Nanobody variants against the putative zinc ribbon domain-containing protein

Target sequence: MKKYKTCQSCGMPLSKDELGGGTEKDGSKSTKYCSHCYMNGEFTQNITAIEMQKFVQNHMIENMKMPKFIAKFFSRGIPKLERWN

Starting nanobody, numbered sequentially rather than by an antibody scheme: ELQLVESGGGLVQAGGSLTVSCAASGFRVSDYNMGWSRQAPGKERELVAGISPAGETVYADTVKGRFTISRDNAKNTLYLQMNSLKPEDTAMYYCARFDLGIGLSTKLLYWGQGTQVTVSG

A model of the two together, with the target as the first chain:
Amino acid sequence: MKKYKTCQSCGMPLSKDELGGGTEKDGSKSTKYCSHCYMNGEFTQNITAIEMQKFVQNHMIENMKMPKFIAKFFSRGIPKLERWN
Amino acid sequence: ELQLVESGGGLVQAGGSLTVSCAASGFRVSDYNMGWSRQAPGKERELVAGISPAGETVYADTVKGRFTISRDNAKNTLYLQMNSLKPEDTAMYYCARFDLGIGLSTKLLYWGQGTQVTVSG
């Protein structure tokens, strides 16, 4: 089975998801998406890849006090995640 | 479990070079955003270098051109090569893993115990 290390929507490490992953339509746990992004077989946010990238950047900067250039650098990969392609 | 162990610090004269290492366990360094931070006495910790899973690098302006981050995926080890060292580079150097995140998790940074680099002269 393919096991993803990070949420293919937002980039969060799946091992850190307290709910153990998002849910498929049949209630089973997703192996691709975290519980914030994916429920009942559907994405919880109807947004673009660029909007997701900005949300993650802002959270890292404002809530985790990460320097802006580092947050911008590490979130560059979000549009390449499977959800957006 | 997730563990980061830094080594290779020491005393070096200004203008000299030093490489510090970080052995990782519990995860593959090539799968995550990794980097180095440092903290001098009486100062806040600052992020100095980062490397992405794809191998792209970023540096703080204060070290750009002098420091190089790299990794050896076979040894699961992260490196920081420091050249043209200045007394201002004196600090405890920490290997770090930087996780992306939204929502529930509040811990996005993991680091080890650090390795001391002292630049004299």
């Amino acid at each position: 089975m393919k096991k993803y290390k990070t949420c293919q929507s937002c980039g969060m490490p799946l091992s850190k998801d307290e709910l153990g992953g998002g849910t498929e339509k049949d209630g089973s746990k997703s192996t691709k998406y975290c519980s914030h992004c994916y429920m009942n077989g559907e994405f919880t946010q109807n947004i673009t890849a660029i909007e997701m990238q900005k949300f993650v950047q802002n959270h890292m900067i404002e809530n985790m006090k990460m320097p802006k250039f580092i947050a911008k650098f590490f979130s560059r990969g979000i549009p390449k995640l499977e959800r957006w392609n | 479990e997730l563990q980061l162990v830094e080594s290779g610090g020491g005393l070096v004269q200004a203008g000299g070079s030093l490489t510090v290492s970080c052995a990782a366990s519990g995860f593959r360094v090539s799968d995550y955003n990794m980097g180095w931070s440092r903290q001098a006495p009486g100062k806040e910790r600052e992020l100095v270098a980062g490397i992405s899973p794809a191998g792209e690098t970023v540096y703080a302006d204060t070290v750009k051109g002098r420091f190089t981050i790299s990794r050896d995926n076979a040894k699961n080890t992260l490196y920081l090569q420091m050249n043209s060292l200045k007394p201002e580079d004196t600090a405890m150097y920490y290997c770090a893993r930087f996780d992306l995140g939204i929502g529930l998790s509040t811990k996005l940074l993991y680091w080890g115990q650090g390795t001391q680099v002292t630049v004299s002269g």

All structures and binding outcomes described here were computed predictions, not measurements.

1. The N33T and V58I variant was predicted to bind the target less avidly than the starting design. Beforehand, the binder's Asn33 in CDR1 had rested on target Phe74, and its Val58 in CDR2 on target Phe69 and Phe73. The variant could not be placed reliably, so its new contacts were unknown, and neither edit could be singled out. The starting design was retained.

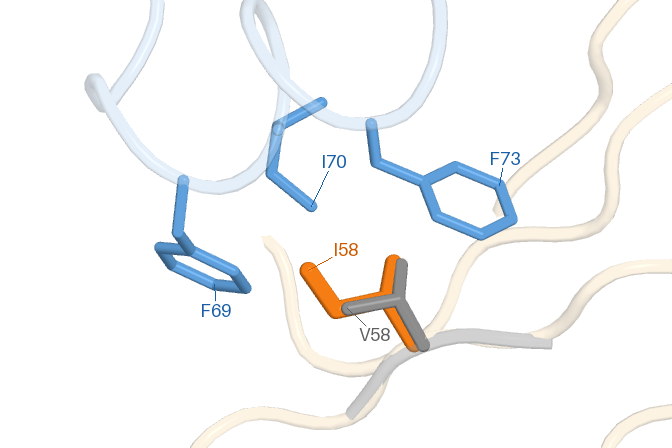
V58I near target Phe69, Ile70 and Phe73, with the variant laid onto the earlier pose; in close-ups the old side chain is gray, the new one orange and target residues blue. Here and below, any dashes link polar atoms that lie close in one sampled model; the description keeps to bonds found in a majority of the models.

2. The binder was changed by G103S, and enhanced binding was predicted. In CDR3, Gly103 had only grazed target His36 and His59, whereas serine lay against His36 and hydrogen-bonded to it. Binder Leu109 also reached target Met64. Giving the histidine a small polar partner probably helped outweigh the losses: the salt bridge from binder Asp99 to target Lys16, and the contacts of binder Ile102 with target Cys10 and Val56. G103S was carried forward.

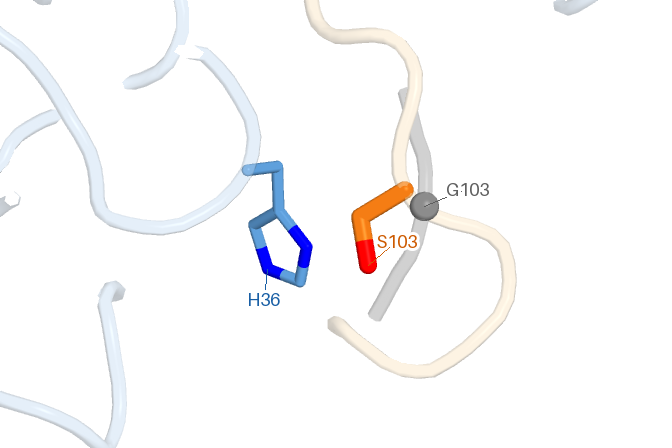
G103S beside target His36.

3. In terms of predicted binding, F98N was a large step backward from the best design so far. Phe98 in CDR3 had nestled among target Met64, Met66 and Phe74, and no dependable pose emerged with asparagine. A small polar amide was presumably a poor substitute for an aromatic ring on this greasy surface. Phe98 stayed.

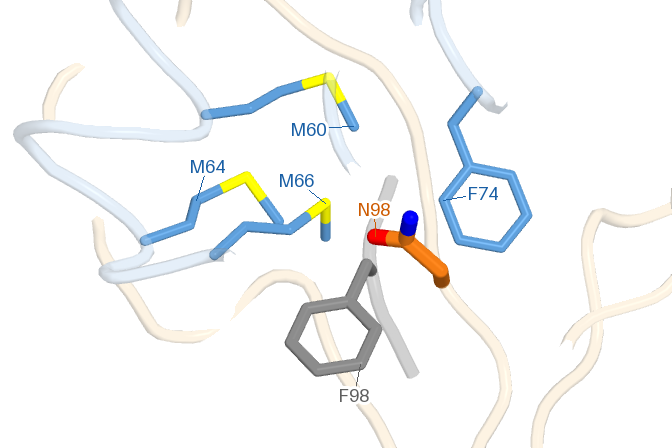
F98N with target Met60, Met64, Met66 and Phe74.

4. Given L108V and Y110W, both in CDR3, binding was expected to diminish. Leu108 had touched target Met12, while valine met target Met64 and Met66 instead. Tyr110 had leaned on target Lys16 and hydrogen-bonded to it, but tryptophan, which lacks the hydroxyl, hardly reached that residue. Binder Leu109 also left target Met64. The lost hydrogen bond may have mattered, though the edits were not tested apart. Both were dropped.

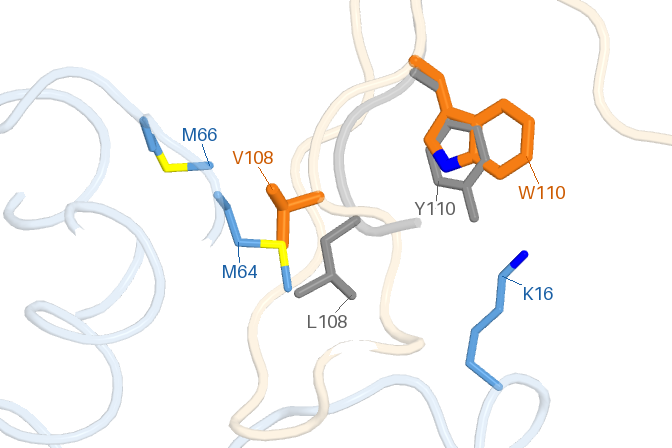
L108V and Y110W with target Lys16, Met64 and Met66, the old binder laid onto the new pose.

5. D99S gave a worse predicted binder than the best design so far. Aspartate and serine at this CDR3 position both sat against target Pro13. Binder Tyr110 lost its hydrogen bond to target Lys16, and binder Arg28 came close to the like charge of target Lys5, although binder Asn33 and Gly101 gained hydrogen bonds to the target backbone at Phe74 and Cys10, respectively. Removing a negative charge near Lys16 may have been costly even without a direct salt bridge. Asp99 was kept.

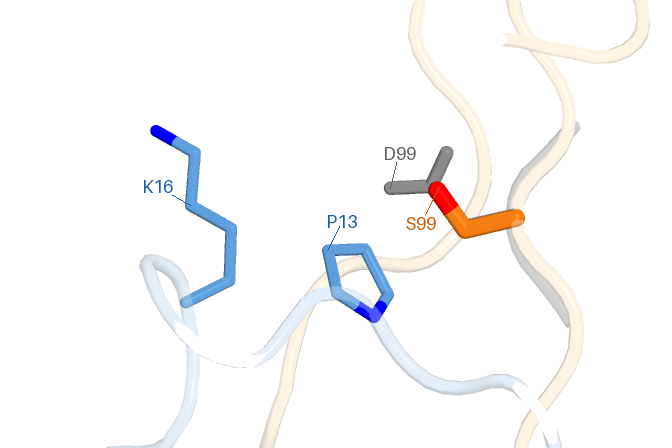
D99S with target Pro13 and Lys16.

6. With V29F, modelled binding remained about the same as for the best design so far. Neither valine nor the larger phenylalanine made lasting contact with the target from this CDR1 position, which fitted the neutral result. Elsewhere, binder Val58 and Ile102 picked up target Phe74 and Val56, while binder Ser52 and Leu100 let go of target Phe73 and Ile78, respectively. The edit was not adopted.

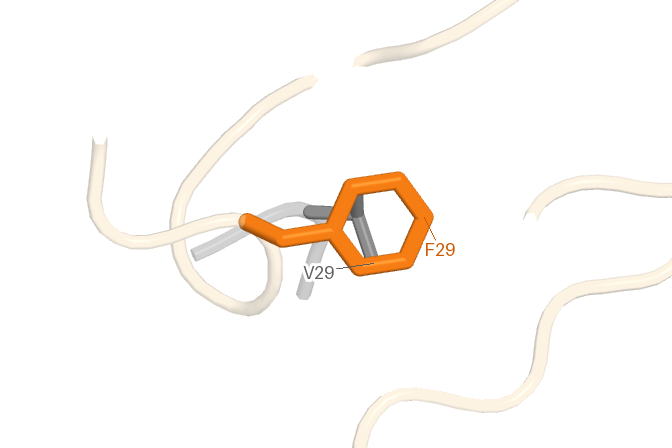
V29F, with no target residue close enough to be drawn.

7. The S52N variant was expected to bind more avidly than the best design so far. Both serine and asparagine at this CDR2 position lay against target Phe73, and no contacts changed elsewhere. The larger amide may have covered the ring more fully, but the contacts alone did not explain the gain. S52N was carried forward alongside G103S.

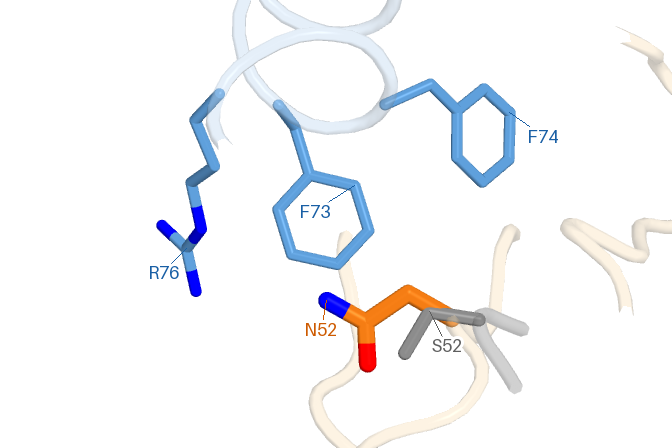
S52N with target Phe73, Phe74 and Arg76.

8. The binder, now carrying Asn52, was changed by D99S, and a large impairment of predicted binding followed. Serine again preserved the contact with target Pro13, and binder Gly101 again formed a backbone hydrogen bond with target Cys10. This time binder Tyr110 stopped resting on target Lys16. In both backgrounds, then, losing the aspartate disturbed that pair, suggesting that its charge helped position the lysine. Asp99 remained.

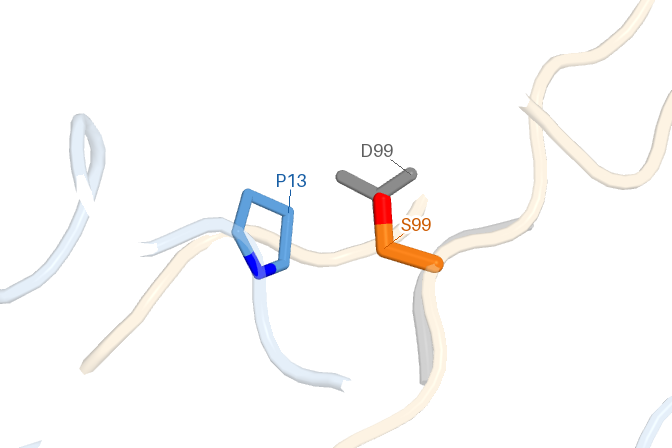
D99S beside target Pro13.

9. For predicted binding, N33S with L104G was a long step back from the best design so far. Serine in CDR1 still touched target Phe74. In CDR3, Leu104 had brushed target His59 and Asn63, and glycine brushed only His59. The hydrogen bond from binder Ser103 to target His36 disappeared, as did contacts of binder Leu100 with target Ser75 and binder Thr106 with target Met12. Gains, including a salt bridge from binder Asp99 to target Lys16, did not compensate. Glycine may have loosened the loop, but either edit could have been responsible, and neither was kept.

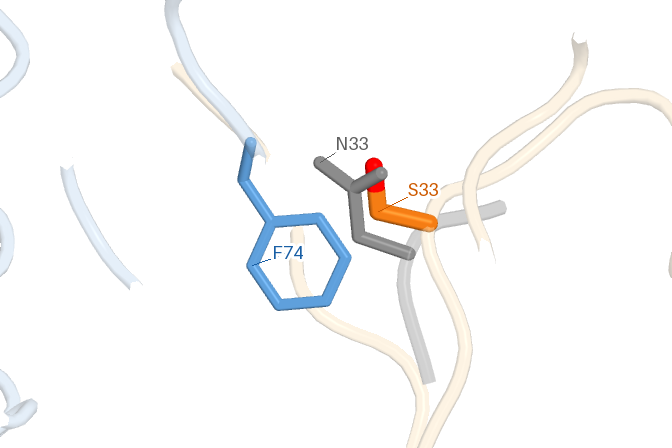
N33S beside target Phe74.

10. Given L100F, the expectation was greatly diminished binding. Leu100 in CDR3 had occupied a pocket lined by target Gly11, Val56, Met60, Ser75 and Ile78. Phenylalanine kept all but Ser75, and added target Cys10 and a backbone hydrogen bond with target Met12. Its neighbors gained contacts too, but binder Ser103 lost its backbone hydrogen bond to target His59 and binder Leu108 left Met12. The ring was probably too bulky to fit without displacing the loop. Leu100 stayed.

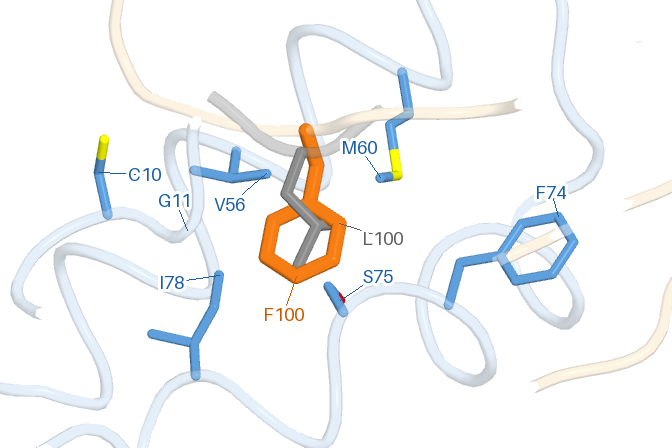
L100F among target Cys10, Gly11, Val56, Met60, Phe74, Ser75 and Ile78.

11. A54D with T106V made for weaker modelled binding than the best design so far. Position 54 in CDR2 had no persistent target contact as either residue. In CDR3, valine touched target Met12 and Lys16 just as threonine had, though it offered no hydroxyl. Binder Ile102 gained target Cys10, and framework Leu47 lost target Met66. These shifts gave no clear explanation, and both edits were set aside.

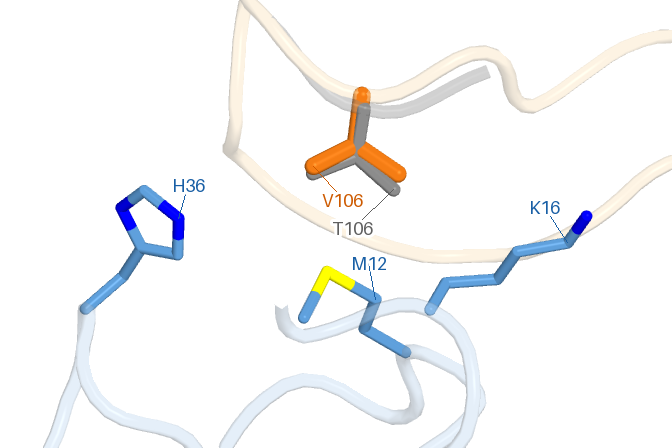
T106V with target Met12, Lys16 and His36.

12. With L100I, predicted binding deteriorated relative to the best design so far. Isoleucine retained target Gly11, Val56, Met60 and Ile78 but missed Ser75. Among other rearrangements, binder Ser103 lost its hydrogen bond to target His36, and binder Leu108 moved from target Met12 to Met64. Since isoleucine matches leucine in size but branches nearer the backbone, the pocket appeared to select for shape as well as hydrophobicity. Leucine was retained.

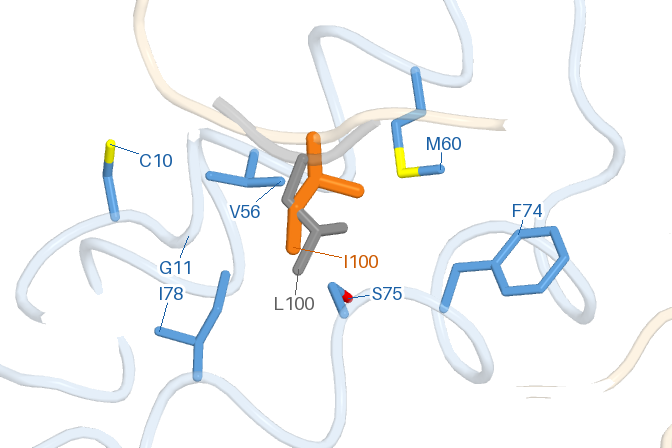
L100I among target Cys10, Gly11, Val56, Met60, Phe74, Ser75 and Ile78.

13. The S103Q variant was predicted to bind less avidly than the best design so far. Serine had made a hydrogen bond to target His36 and a backbone hydrogen bond to target His59. Glutamine lay against target Met12 and His36 but made neither bond, probably because its longer side chain set the polar group too far out. New contacts from binder Ile102 to target Phe55 and Val56 did not make up the difference. Ser103 stayed.

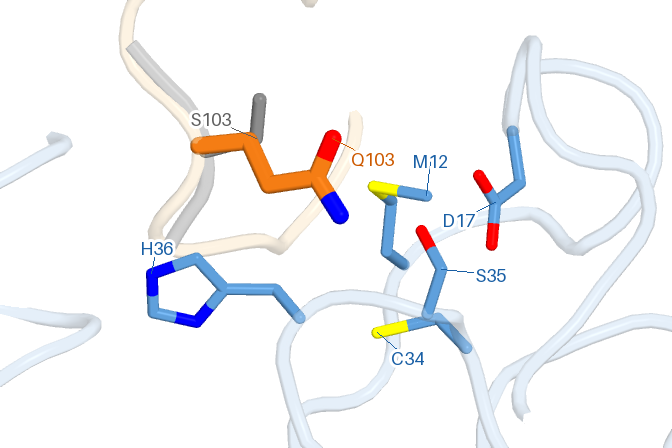
S103Q with target Met12, Asp17, Cys34, Ser35 and His36.

14. The binder was changed by N52L, and the computed result was impaired binding. Leucine kept asparagine's contact with target Phe73 and added target Phe74, so the contacts did not account for the decline. With asparagine ahead of both serine and leucine, this position seemed to favor an amide over a smaller polar group or a hydrocarbon of similar size. Asn52 was kept.

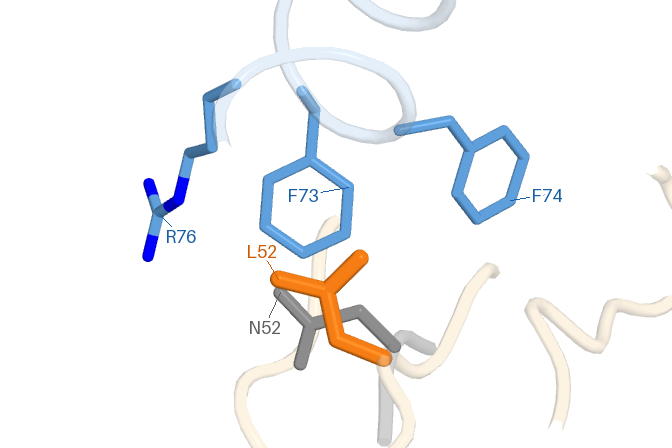
N52L with target Phe73, Phe74 and Arg76.

15. In terms of modelled binding, I51W was a step backward from the best design so far. Ile51 in CDR2 had only skimmed target Phe74, and tryptophan did no more than skim target Phe73 and Phe74. Framework Leu47 lost target Met66. The large ring may have disturbed the nanobody's own packing while adding little to the interface. The edit was dropped.

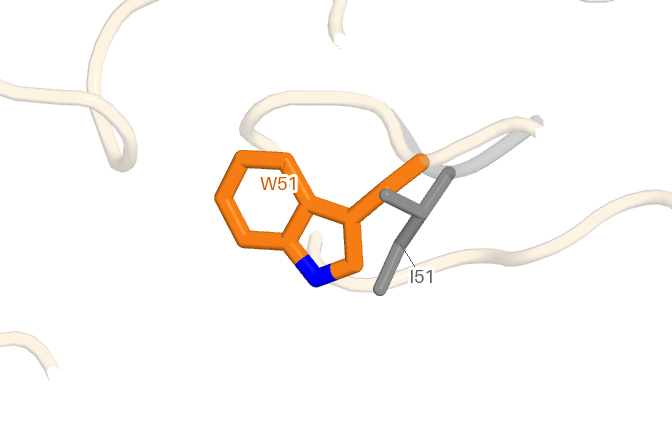
I51W, with no target residue near enough to be drawn.

16. Given N33Y, binding was expected to be sharply diminished. Asn33 in CDR1 had sat against target Phe74, and the tyrosine variant yielded no trustworthy pose from which to read contacts. Although aromatic rings often pair well, there may have been no room for another here. Asn33 remained.

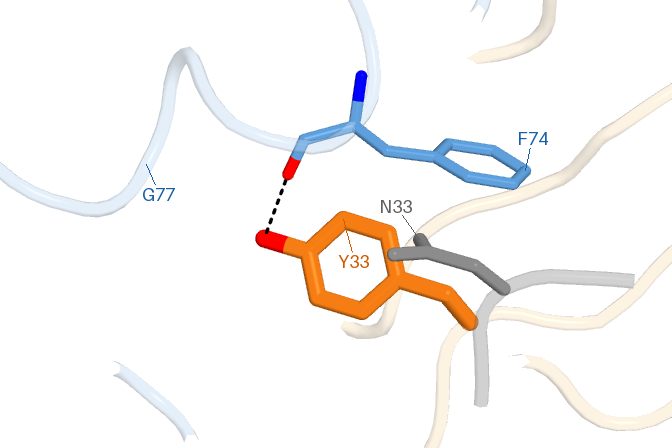
N33Y with target Phe74 and Gly77.

17. E56T with D99F gave a far worse predicted binder than the best design so far. Glu56 in CDR2 had touched target Phe73 and formed a salt bridge with target Arg76, while Asp99 in CDR3 had rested on target Pro13. The variant's placement was too uncertain to show what replaced these contacts. Removing two acidic side chains near basic target residues plausibly hurt, but their shares could not be separated. Neither edit was kept.

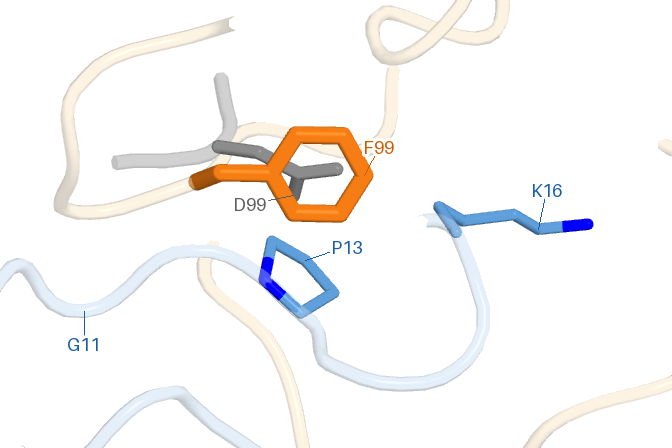
D99F with target Gly11, Pro13 and Lys16.

18. With L104K and L109Q, both in CDR3, predicted binding improved over the best design so far. Lys104, like the leucine before it, made only glancing contact with target His59 and Asn63. Gln109 preserved the contact with target Met64 and added a hydrogen bond to the backbone of target Asn63, which a leucine side chain cannot make. Binder Thr106 also gained a hydrogen bond to target His36, and framework Leu47 reached target Pro67. The new bonds offered a likely explanation, though neither edit was tested alone. Both were carried forward.

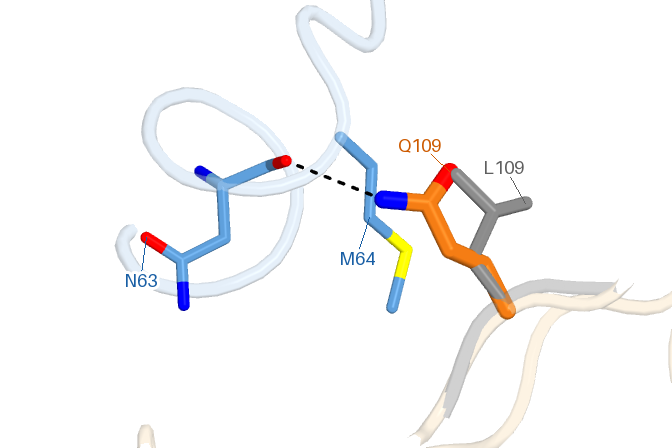
L109Q with target Asn63 and Met64.

The best design overall combined S52N, G103S, L104K and L109Q, and was predicted to bind far better than the start, with a confidently modelled interface.

Final sequence: ELQLVESGGGLVQAGGSLTVSCAASGFRVSDYNMGWSRQAPGKERELVAGINPAGETVYADTVKGRFTISRDNAKNTLYLQMNSLKPEDTAMYYCARFDLGISKSTKLQYWGQGTQVTVSG

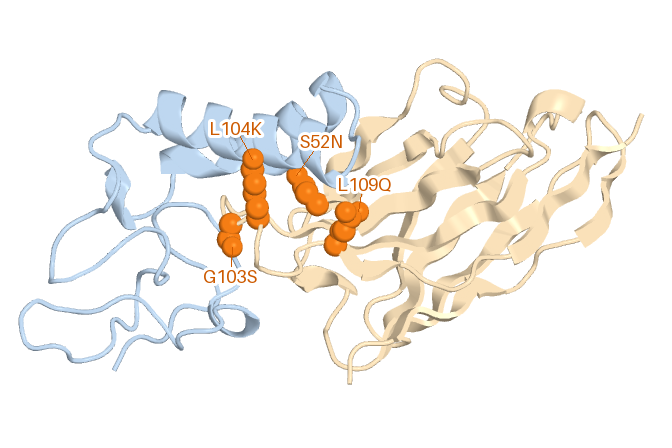
The whole final complex, with the target pale blue, the binder pale orange and side chains that differ from the start as orange spheres.

The predictions favored a binder with a closely fitted hydrophobic center in CDR3. That meant an aromatic Phe98 against target Met64, Met66 and Phe74, and Leu100 in the pocket around target Val56, Met60 and Ile78. The target's aromatic helix was best met by amides, with binder Asn33 on Phe74 and binder Asn52 on Phe73. Nonpolar Leu47 and Val58 of the binder flanked them, and its Glu56 paired with target Arg76, though none of these three was edited alone.

Around that center, the predictions favored polar side chains of suitable reach: a short Ser103 for target His36, and an acidic Asp99 near target Pro13 and Lys16. Paired edits gave less direct support for hydrogen bonds from binder Thr106 to target Glu18 and His36, from binder Gln109 to the target Asn63 backbone, and from binder Tyr110 to target Lys16.

The changes to avoid in the binder, by these predictions, were large rings at positions 33, 51 and 100, isoleucine at 100, leucine at 52, a small polar residue at 98, a longer side chain at 103 and loss of the acid at 99. Extra nonpolar contact was by itself a poor guide to predicted binding, especially when it came at the expense of the hydrogen bonds around the target's histidines.